# Reshaping a nanobody against a putative quinol monooxygenase

The surface this nanobody covers combines helices, loops and a strand, with aromatic side chains set among charged ones. It belongs to a putative quinol monooxygenase from Actinomycetes. All structures and binding outcomes here are computed predictions, with no measurements behind them.

Target sequence: MESPIVVVATIVPKKAAWDEVVSILNATQADVHSNESGCELYALHTDDECLVMVEKWTGRAELDQHFAAPPFNALGGLLEGKLAAEIEIKELRPVPAGSPTQGQL

Starting nanobody: QVQLQESGGGLVQPGGSLRLSCAASGSTEDVLKMGWYRQAPGKQREQVATIVDDGLTSYADSVKGRFTISRDNAKNTVYLQMNSLKPEDTAVYYCNALGQQGDYIRFLSWGQGTQVTVSS

Computed backbone of the complex, before any changes:
């Protein structure tokens, strides 16, 4: 049990596959929310050019379990042929400051 | 990003064996997880086996007891030993890897695939 880990995962769908990829990721969110107790946040965002999953995990062990879990493993097959770039996953440590609700996730 | 190269596919009779290899190259420092997936024509790509850098493995139920995944960290290479092959194992087999580029970034990368055909 250690510091939380924040993840920013960038997913770039092919234009024609945008809606399909969103649907796949929404289903993945549901599976992760229901089955992975170490998940404190798994929320999809967009800037209309790419999709970004913003995540919070209770610790390193829980994030590593996620990477080995069925929802993550299934994405490889589900997203086949639908992406314009490899999925990029950035792992961050929080640097909390100020308000508990405004200065940290 | 890593580049992945599969090899070892081919035509084999039912009951036969094959050993697949996948070598990772490029800008890799630490490959957390490697795995094998397969895709038969007209079907969705599915997990076959994965292995984490600490040695933890996972297998699809359909291949347990017949397939063994292993890795050689010095060579950044993952292997799939496939024994007791069945026609149902016929597919293109793809390697993937969750690698690290720099201190805080990972990419999920795929190889181009190698054909395995189990046929008499």
């Amino acid at each position: 049990m250690e510091s939380p880990i924040v993840v920013v995962a960038t997913i770039v769908p092919k234009k024609a596959a945008w809606d399909e990829v969103v649907s796949i990721l929404n289903a993945t969110q549901a599976d992760v929310h229901s089955n992975e107790s170490g998940c404190e946040l798994y929320a999809l965002h967009t800037d209309d050019e790419c999709l970004v999953m913003v995540e919070k995990w209770t610790g390193r062990a829980e994030l590593d379990q996620h990477f080995a879990a069925p929802p993550f493993n299934a994405l490889g097959g589900l997203l086949e042929g639908k992406l314009a770039a490899e999925i990029e996953i950035k792992e961050l440590r929080p640097v909390p400051a100020g308000s508990p609700t405004q200065g940290q996730l | 990003q890593v580049q992945l190269q599969e090899s070892g596919g081919g035509l084999v009779q039912p009951g036969g064996s094959l050993r697949l290899s996948c070598a990772a190259s490029g800008s890799t420092e630490d490959v957390l997880k490697m795995g094998w997936y397969r895709q038969a024509p007209g079907k969705q790509r599915e997990q076959v086996a994965t292995i984490v850098d600490d040695g933890l493995t996972s297998y699809a139920d359909s291949v347990k007891g017949r397939f063994t995944i292993s890795r050689d960290n010095a060579k950044n290479t993952v292997y799939l030993q496939m024994n007791s092959l069945k026609p149902e194992d016929t597919a293109v087999y793809y390697c993937n890897a969750l690698g690290q580029q720099g201190d805080y970034i990972r990419f999920l990368s795929w190889g181009q695939g190698t054909q395995v055909t189990v046929s008499s």

Numbering runs sequentially along each chain rather than following an antibody scheme.

At the start, the binder's CDR3 loop forms backbone hydrogen bonds with target Ile87, Ile89 and Glu91. CDR1 meets the target's helical Phe67 and Asn73, while the framework reaches target Gly76 to Glu80. Each round mutates the best design so far and is compared with it.

## Round 1: I105F

Judged against the starting design, I105F confers diminished predicted binding. In CDR3, Phe105 rests against target Glu88 and Lys90, just as isoleucine does. Binder Arg106 gains contacts, while binder Leu32 loses target Phe67. The ring finds no new partner, though the contacts do not clearly explain the decline.

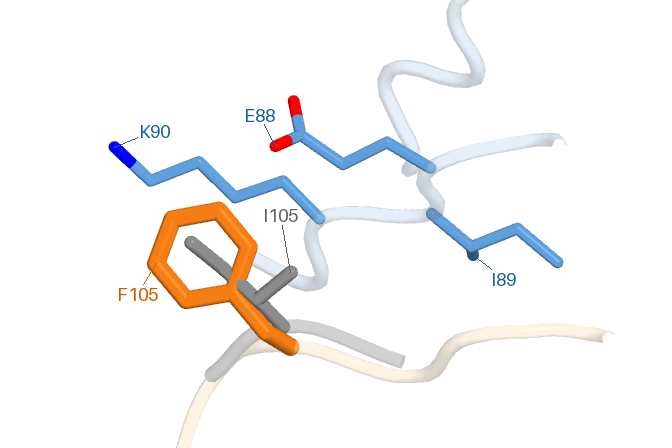
I105F beside target Glu88, Ile89 and Lys90, with the old side chain gray, the new one orange and target residues blue. Throughout, dashed lines are the polar contacts of just the one model drawn; the text counts only contacts that most of the models share.

## Round 2: L32D

Predicted affinity for the L32D variant stays about the same. Leu32 in CDR1 leans on target Phe67, whereas aspartate finds no lasting partner. The leucine contact apparently contributes little, and the starting design stays.

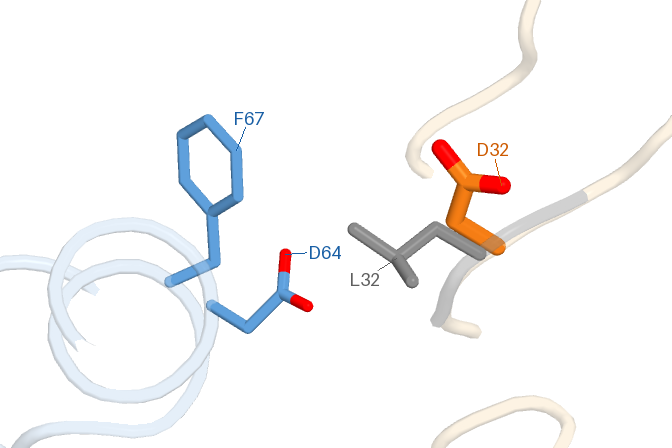
L32D near target Asp64 and Phe67.

## Round 3: L98K and I105L

For L98K with I105L, the predicted verdict is strongly unfavorable. These CDR3 mutations replace Leu98, against target Phe67, and Ile105, against target Glu88 and Lys90. The variant cannot be placed reliably on the target. Burying lysine beside an aromatic ring could be costly, but neither mutation is tested alone.

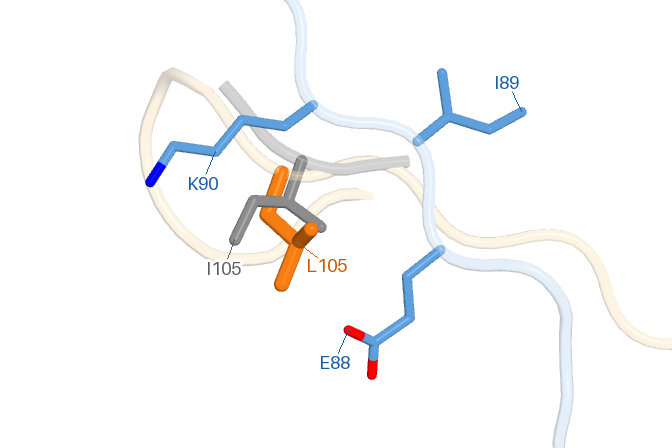
I105L beside target Glu88, Ile89 and Lys90.

## Round 4: F107R and L108G

The F107R, L108G variant is predicted to engage the target far less strongly than the best design so far. Before mutation, CDR3's Phe107 lies against target Glu88, and Leu108 bonds through its backbone to target Ile87. Afterward, no dependable arrangement emerges. Glycine may leave this stretch too flexible, though the two effects cannot be separated.

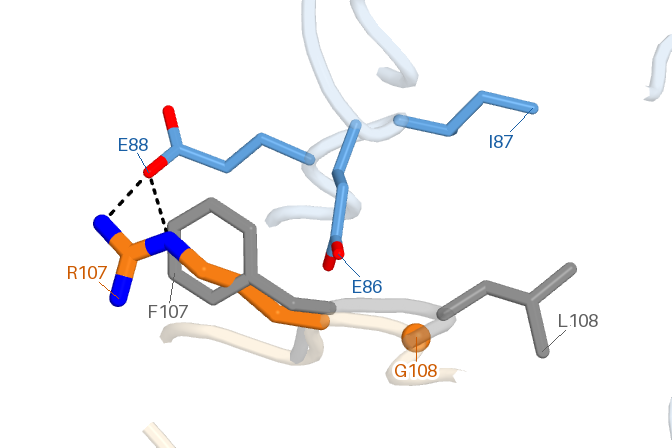
F107R and L108G near target Glu86, Ile87 and Glu88.

## Round 5: I105D

With I105D, the binder's modelled hold loosens sharply. Isoleucine's contacts with target Glu88 and Lys90 give way to an uncertain placement of the whole binder. Aspartate plausibly repels Glu88, and it is also poorly suited to an extended, strand-like backbone.

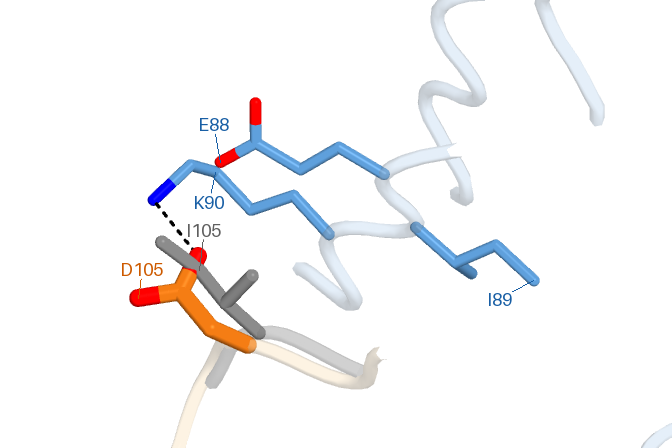
I105D beside target Glu88, Ile89 and Lys90.

## Round 6: R106S and L108R

Against the best design so far, R106S with L108R confers greatly diminished predicted binding. CDR3's Arg106 makes a salt bridge to target Glu91, which serine cannot reproduce. Both mutated residues also originally bond to the target's backbone, at Ile89 and Ile87. The variant has no trustworthy bound structure, so the cause remains open.

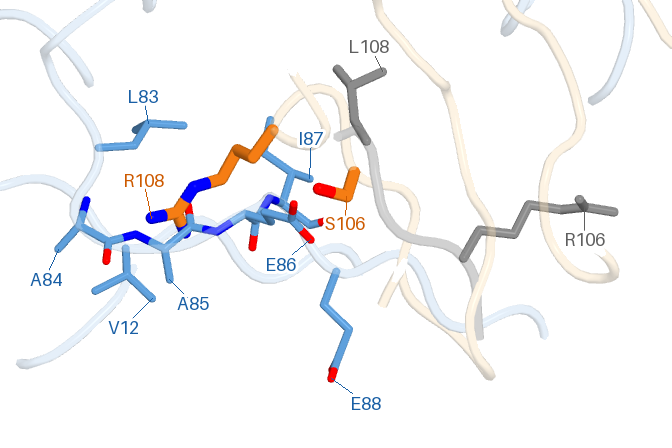
R106S and L108R, with the variant laid onto the earlier design's pose, near target Val12 and Leu83 through Glu88.

## Round 7: L98V

Predicted affinity for the L98V variant drops steeply. Leu98 touches target Phe67, but with valine the complex no longer settles convincingly. Since both side chains are hydrophobic, leucine's reach and shape probably matter. The starting design remains the best so far.

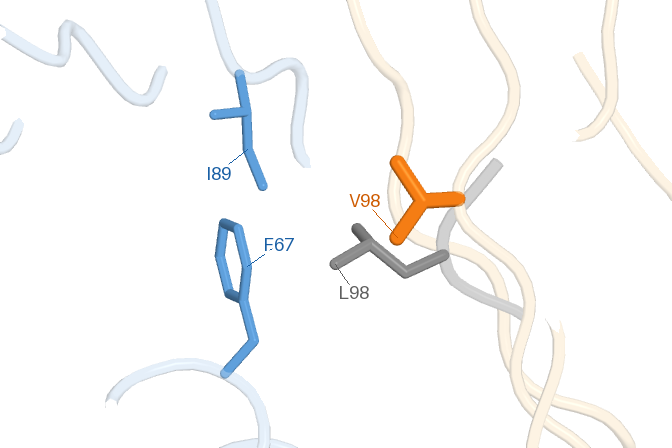
L98V near target Phe67 and Ile89.

## Round 8: L32F

Looking at L32F, the predicted binding verdict is favorable. Phenylalanine keeps leucine's contact with target Phe67 and extends to target Asp64. Binder Leu98 now also meets target Phe72, and binder Arg106 meets target Phe67. The larger ring seems to fill out the packing around this aromatic patch. L32F is carried forward.

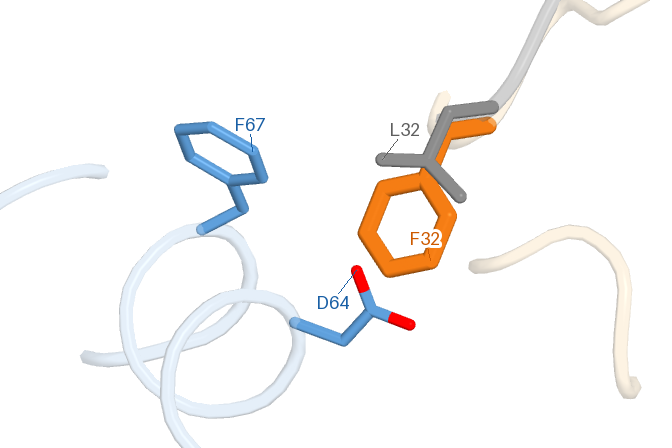
L32F beside target Asp64 and Phe67.

## Round 9: K33F and S109N

The K33F, S109N variant is expected to engage the target less strongly than the best design so far. CDR1's Lys33 hydrogen-bonds to target Asn73 and the backbone of Phe67. Phenylalanine trades those bonds for contact with target Phe67 and Phe72. In CDR3, Asn109 bonds to target Glu86, which serine only grazes.

Despite gains elsewhere, the Leu98 and Arg106 contacts that arrive with L32F disappear. Another ring may crowd the patch, but the paired mutations leave that unproven.

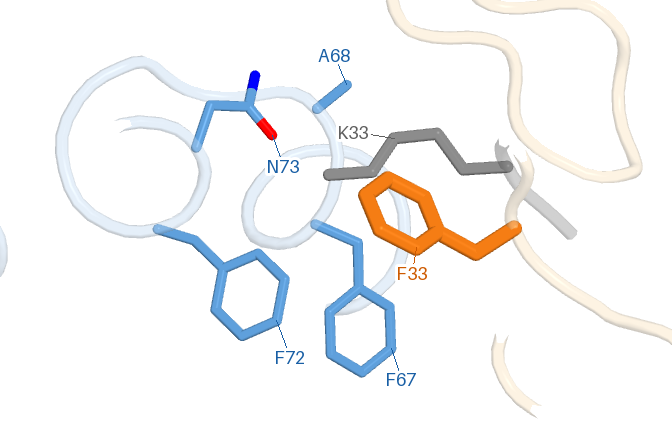
K33F among target Phe67, Ala68, Phe72 and Asn73.

## Round 10: R106D and L108Q

With R106D and L108Q, the predicted hold loosens greatly. Asp106 loses arginine's interactions with target Phe67, Ile89 and Glu91. The binder shifts, and position 108 moves from the fringe of target Glu86 and Ile87 to skim Gly76, Leu79 and Glu80. Repulsion between Asp106 and target Glu91 could help dislodge CDR3.

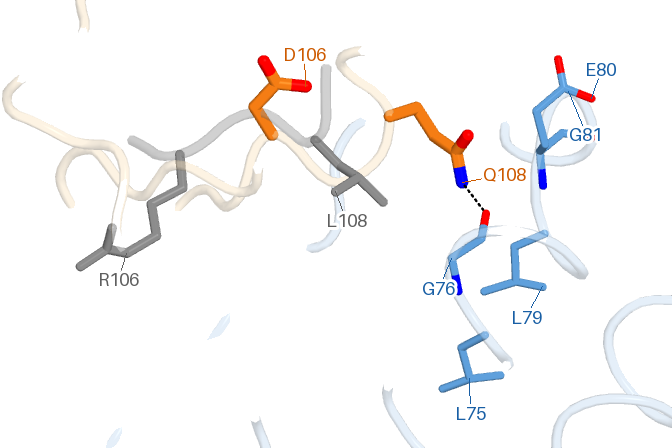
R106D and L108Q, with the old binder laid onto the new pose, near target Leu75, Gly76, Leu79, Glu80 and Gly81.

## Round 11: R106Y and F107R

Compared with the best design so far, R106Y with F107R confers much weaker predicted binding. Tyr106 keeps the backbone bond to target Ile89, but replaces the Glu91 salt bridge with a hydrogen bond and loses Phe67. Arg107 adds a salt bridge to target Glu88, while binder Ile105 loses target Lys90. These exchanges do not readily explain so large a fall.

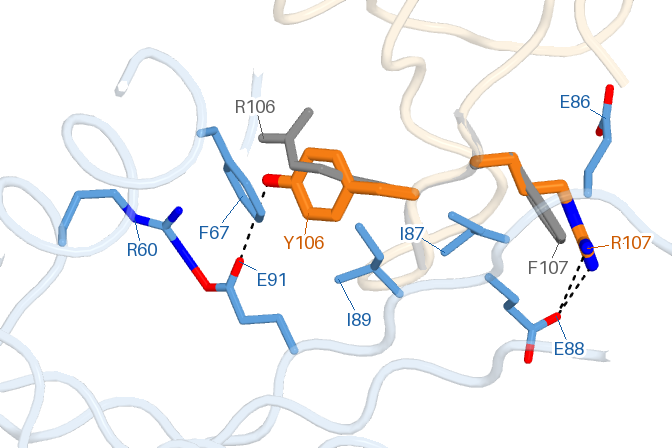
R106Y and F107R with target Arg60, Phe67, Glu86 through Ile89, and Glu91.

## Round 12: F107R and L108M

Predicted affinity for the F107R, L108M variant goes up. Arg107 replaces a ring lying against target Glu88 with a salt bridge. Where leucine only brushes target Glu86 and Ile87, the longer Met108 reaches target Phe72. Complementary charge and hydrophobic reach both plausibly help. F107R also appears in two much poorer variants, so its companions evidently matter. Both mutations are kept.

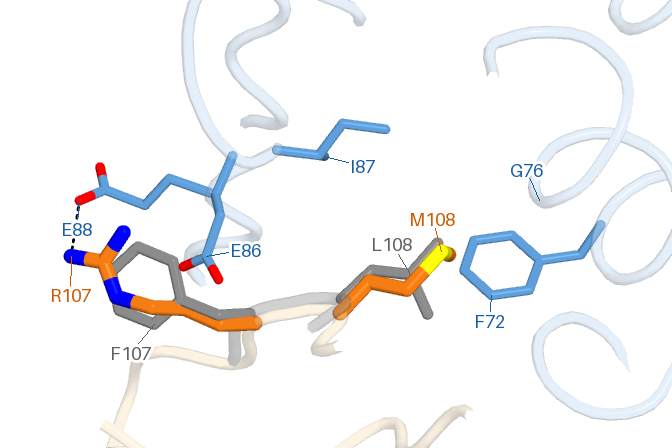
F107R and L108M near target Phe72, Gly76, Glu86, Ile87 and Glu88.

## Round 13: Y104F, R107Q and M108L

For Y104F, R107Q and M108L together, the computed verdict is unfavorable. In CDR3, Phe104 lacks tyrosine's backbone bond to target Glu91. Gln107 gives up the salt bridge to target Glu88, and Leu108 no longer reaches target Phe72. Each is left with only glancing contact, and any could contribute to the decline.

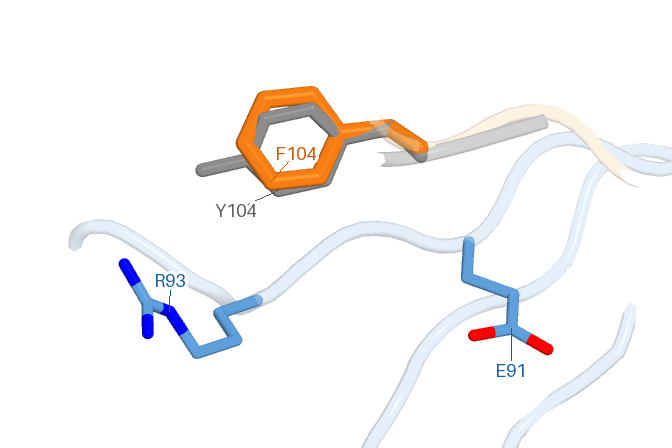
Y104F near target Glu91 and Arg93.

## Round 14: V52L, D103G, I105T and R106Y

The V52L, D103G, I105T, R106Y variant is predicted to engage the target more strongly than the best design so far. In CDR2, Leu52 reaches target Asp64, where valine only skims Ala68. Binder Leu56 and Ser58 pick up target Ala68, although binder Phe32 loses Asp64.

In CDR3, position 103 has no persistent partner before or after, and Thr105 keeps target Glu88 but loses Lys90. Tyr106 lies along target Ile89 and Glu91, surrendering a salt bridge but removing a positive charge near target Arg60. Broader CDR2 contact and less repulsion there may both help. All four are kept, with none individually credited.

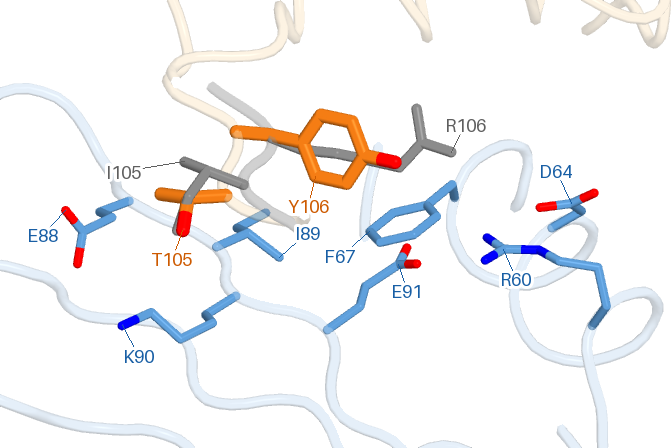
R106Y and I105T with target Arg60, Asp64, Phe67 and Glu88 through Glu91.

## Round 15: T50S, T105K and M108S

With T50S, T105K and M108S, the modelled hold loosens markedly. CDR2's position 50 stays at the margin of target Asn73, and Lys105 weakens threonine's contact with target Glu88. Ser108 loses methionine's packing with target Phe72 and Ile87, along with the Ile87 backbone bond. Poorer seating of CDR3 is a likely cause.

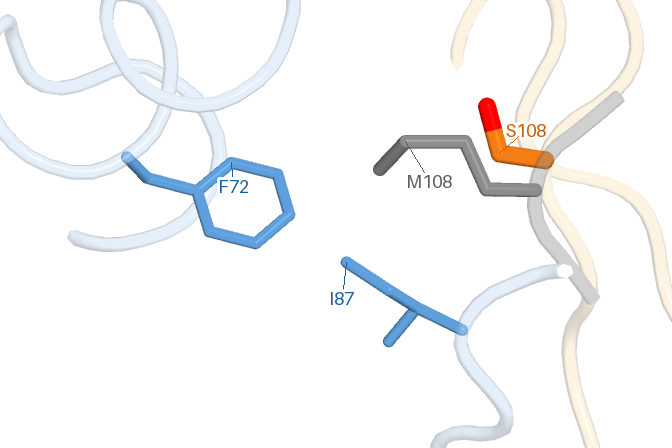
M108S near target Phe72 and Ile87.

## Round 16: K33R, Y104N and T105R

Judged against the best design so far, K33R with Y104N and T105R confers essentially no change in predicted binding. Arg33 preserves lysine's hydrogen bonds and adds contact with target Phe67 and Phe72. Asn104 retains the backbone pairing with target Glu91 and adds a hydrogen bond there. Arg105 switches from target Glu88 to Lys90. The extra contacts bring no net benefit, and the mutations are dropped.

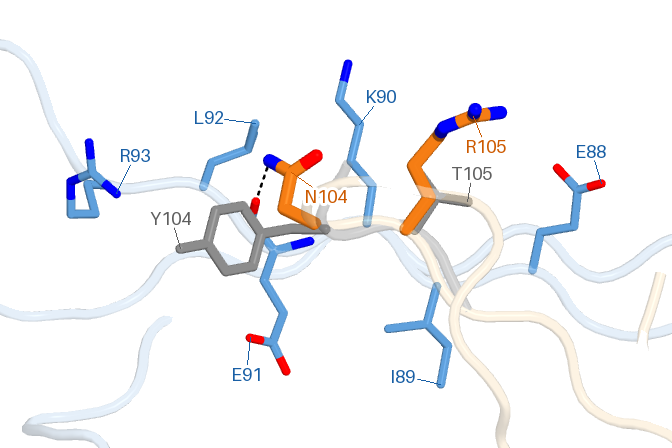
Y104N and T105R along target Glu88 through Arg93.

## Round 17: K33I, Y104G and M108G

Predicted affinity for the K33I, Y104G, M108G variant stays roughly level. Ile33 trades lysine's hydrogen bonds for contact with target Phe67. Both glycines lose side-chain packing but keep their backbone bonds, to target Glu91 and Ile87 respectively, and CDR2 gains contacts. Unlike in round 15, the Ile87 bond survives, hinting that backbone pairing matters more than side-chain size here. None of the three is kept.

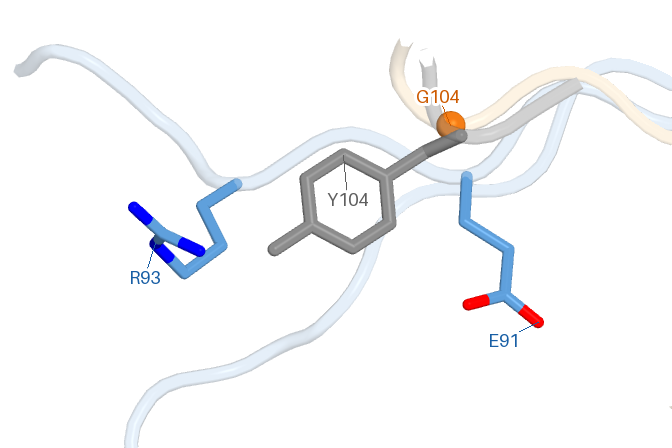
Y104G near target Glu91 and Arg93.

## Round 18: D30L, D54N and Y104G

Looking at D30L, D54N and Y104G, the predicted verdict is favorable. CDR1's position 30 stays clear of the target. In CDR2, Asp54 sits near the like-charged target Asp64, whereas Asn54 hydrogen-bonds to it. Gly104 keeps the backbone bond to target Glu91, and binder Gly103 gains a bond to target Lys90. Turning repulsion into a hydrogen bond is a plausible explanation, though not an isolated one. All three are kept.

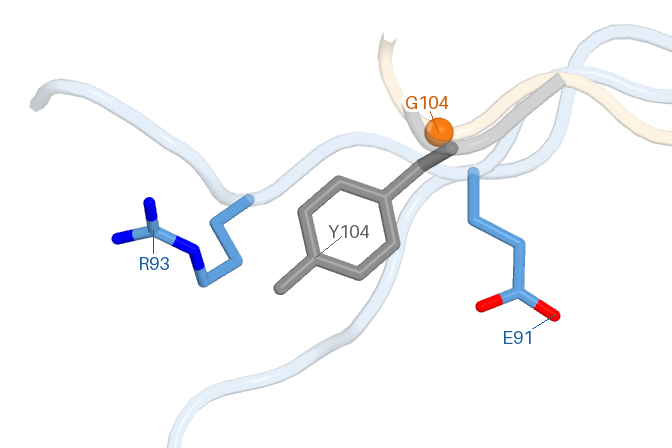
Y104G beside target Glu91 and Arg93.

## The resulting design

The round 18 design is the best overall, with a confidently modelled interface and far better predicted binding than the start. It carries D30L, L32F, V52L, D54N, D103G, Y104G, I105T, R106Y, F107R and L108M.

Final nanobody: QVQLQESGGGLVQPGGSLRLSCAASGSTELVFKMGWYRQAPGKQREQVATILDNGLTSYADSVKGRFTISRDNAKNTVYLQMNSLKPEDTAVYYCNALGQQGGGTYRMSWGQGTQVTVSS

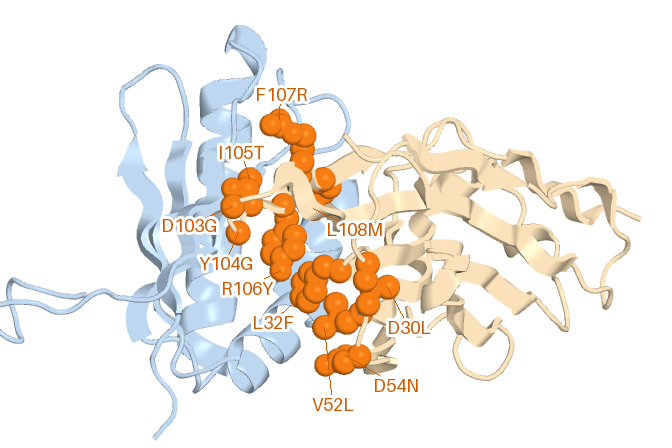
The whole final complex, with the target pale blue, the binder pale orange and side chains that differ from the start as orange spheres.

## What this target wants

The predictions favor a CDR3 whose backbone pairs with target Ile87, Ile89 and Glu91 through binder positions 108, 106 and 104. Glycine suffices at 104. Thr105 and Tyr106 fit along this stretch, Arg107 complements target Glu88, and Met108 reaches target Phe72, though each is favored only in combination with other mutations.

Around target Phe67, the predictions favor hydrophobic side chains of the right shape: phenylalanine at binder position 32 and leucine at 98, both supported by single mutations. Lys33 supplies hydrogen bonds, but variants with arginine or isoleucine there hold level. Beside target Asp64, the favored design uses uncharged Leu52 and Asn54. Its unmutated framework covers target Asn73 to Glu80, including a salt bridge from binder Arg45 to Glu80.

The predictions argue against shortening Leu98, placing phenylalanine or aspartate at 105, and disrupting CDR3's backbone pairing. More tentatively, they disfavor acidic side chains at 54 and 106, which face the target's own acids.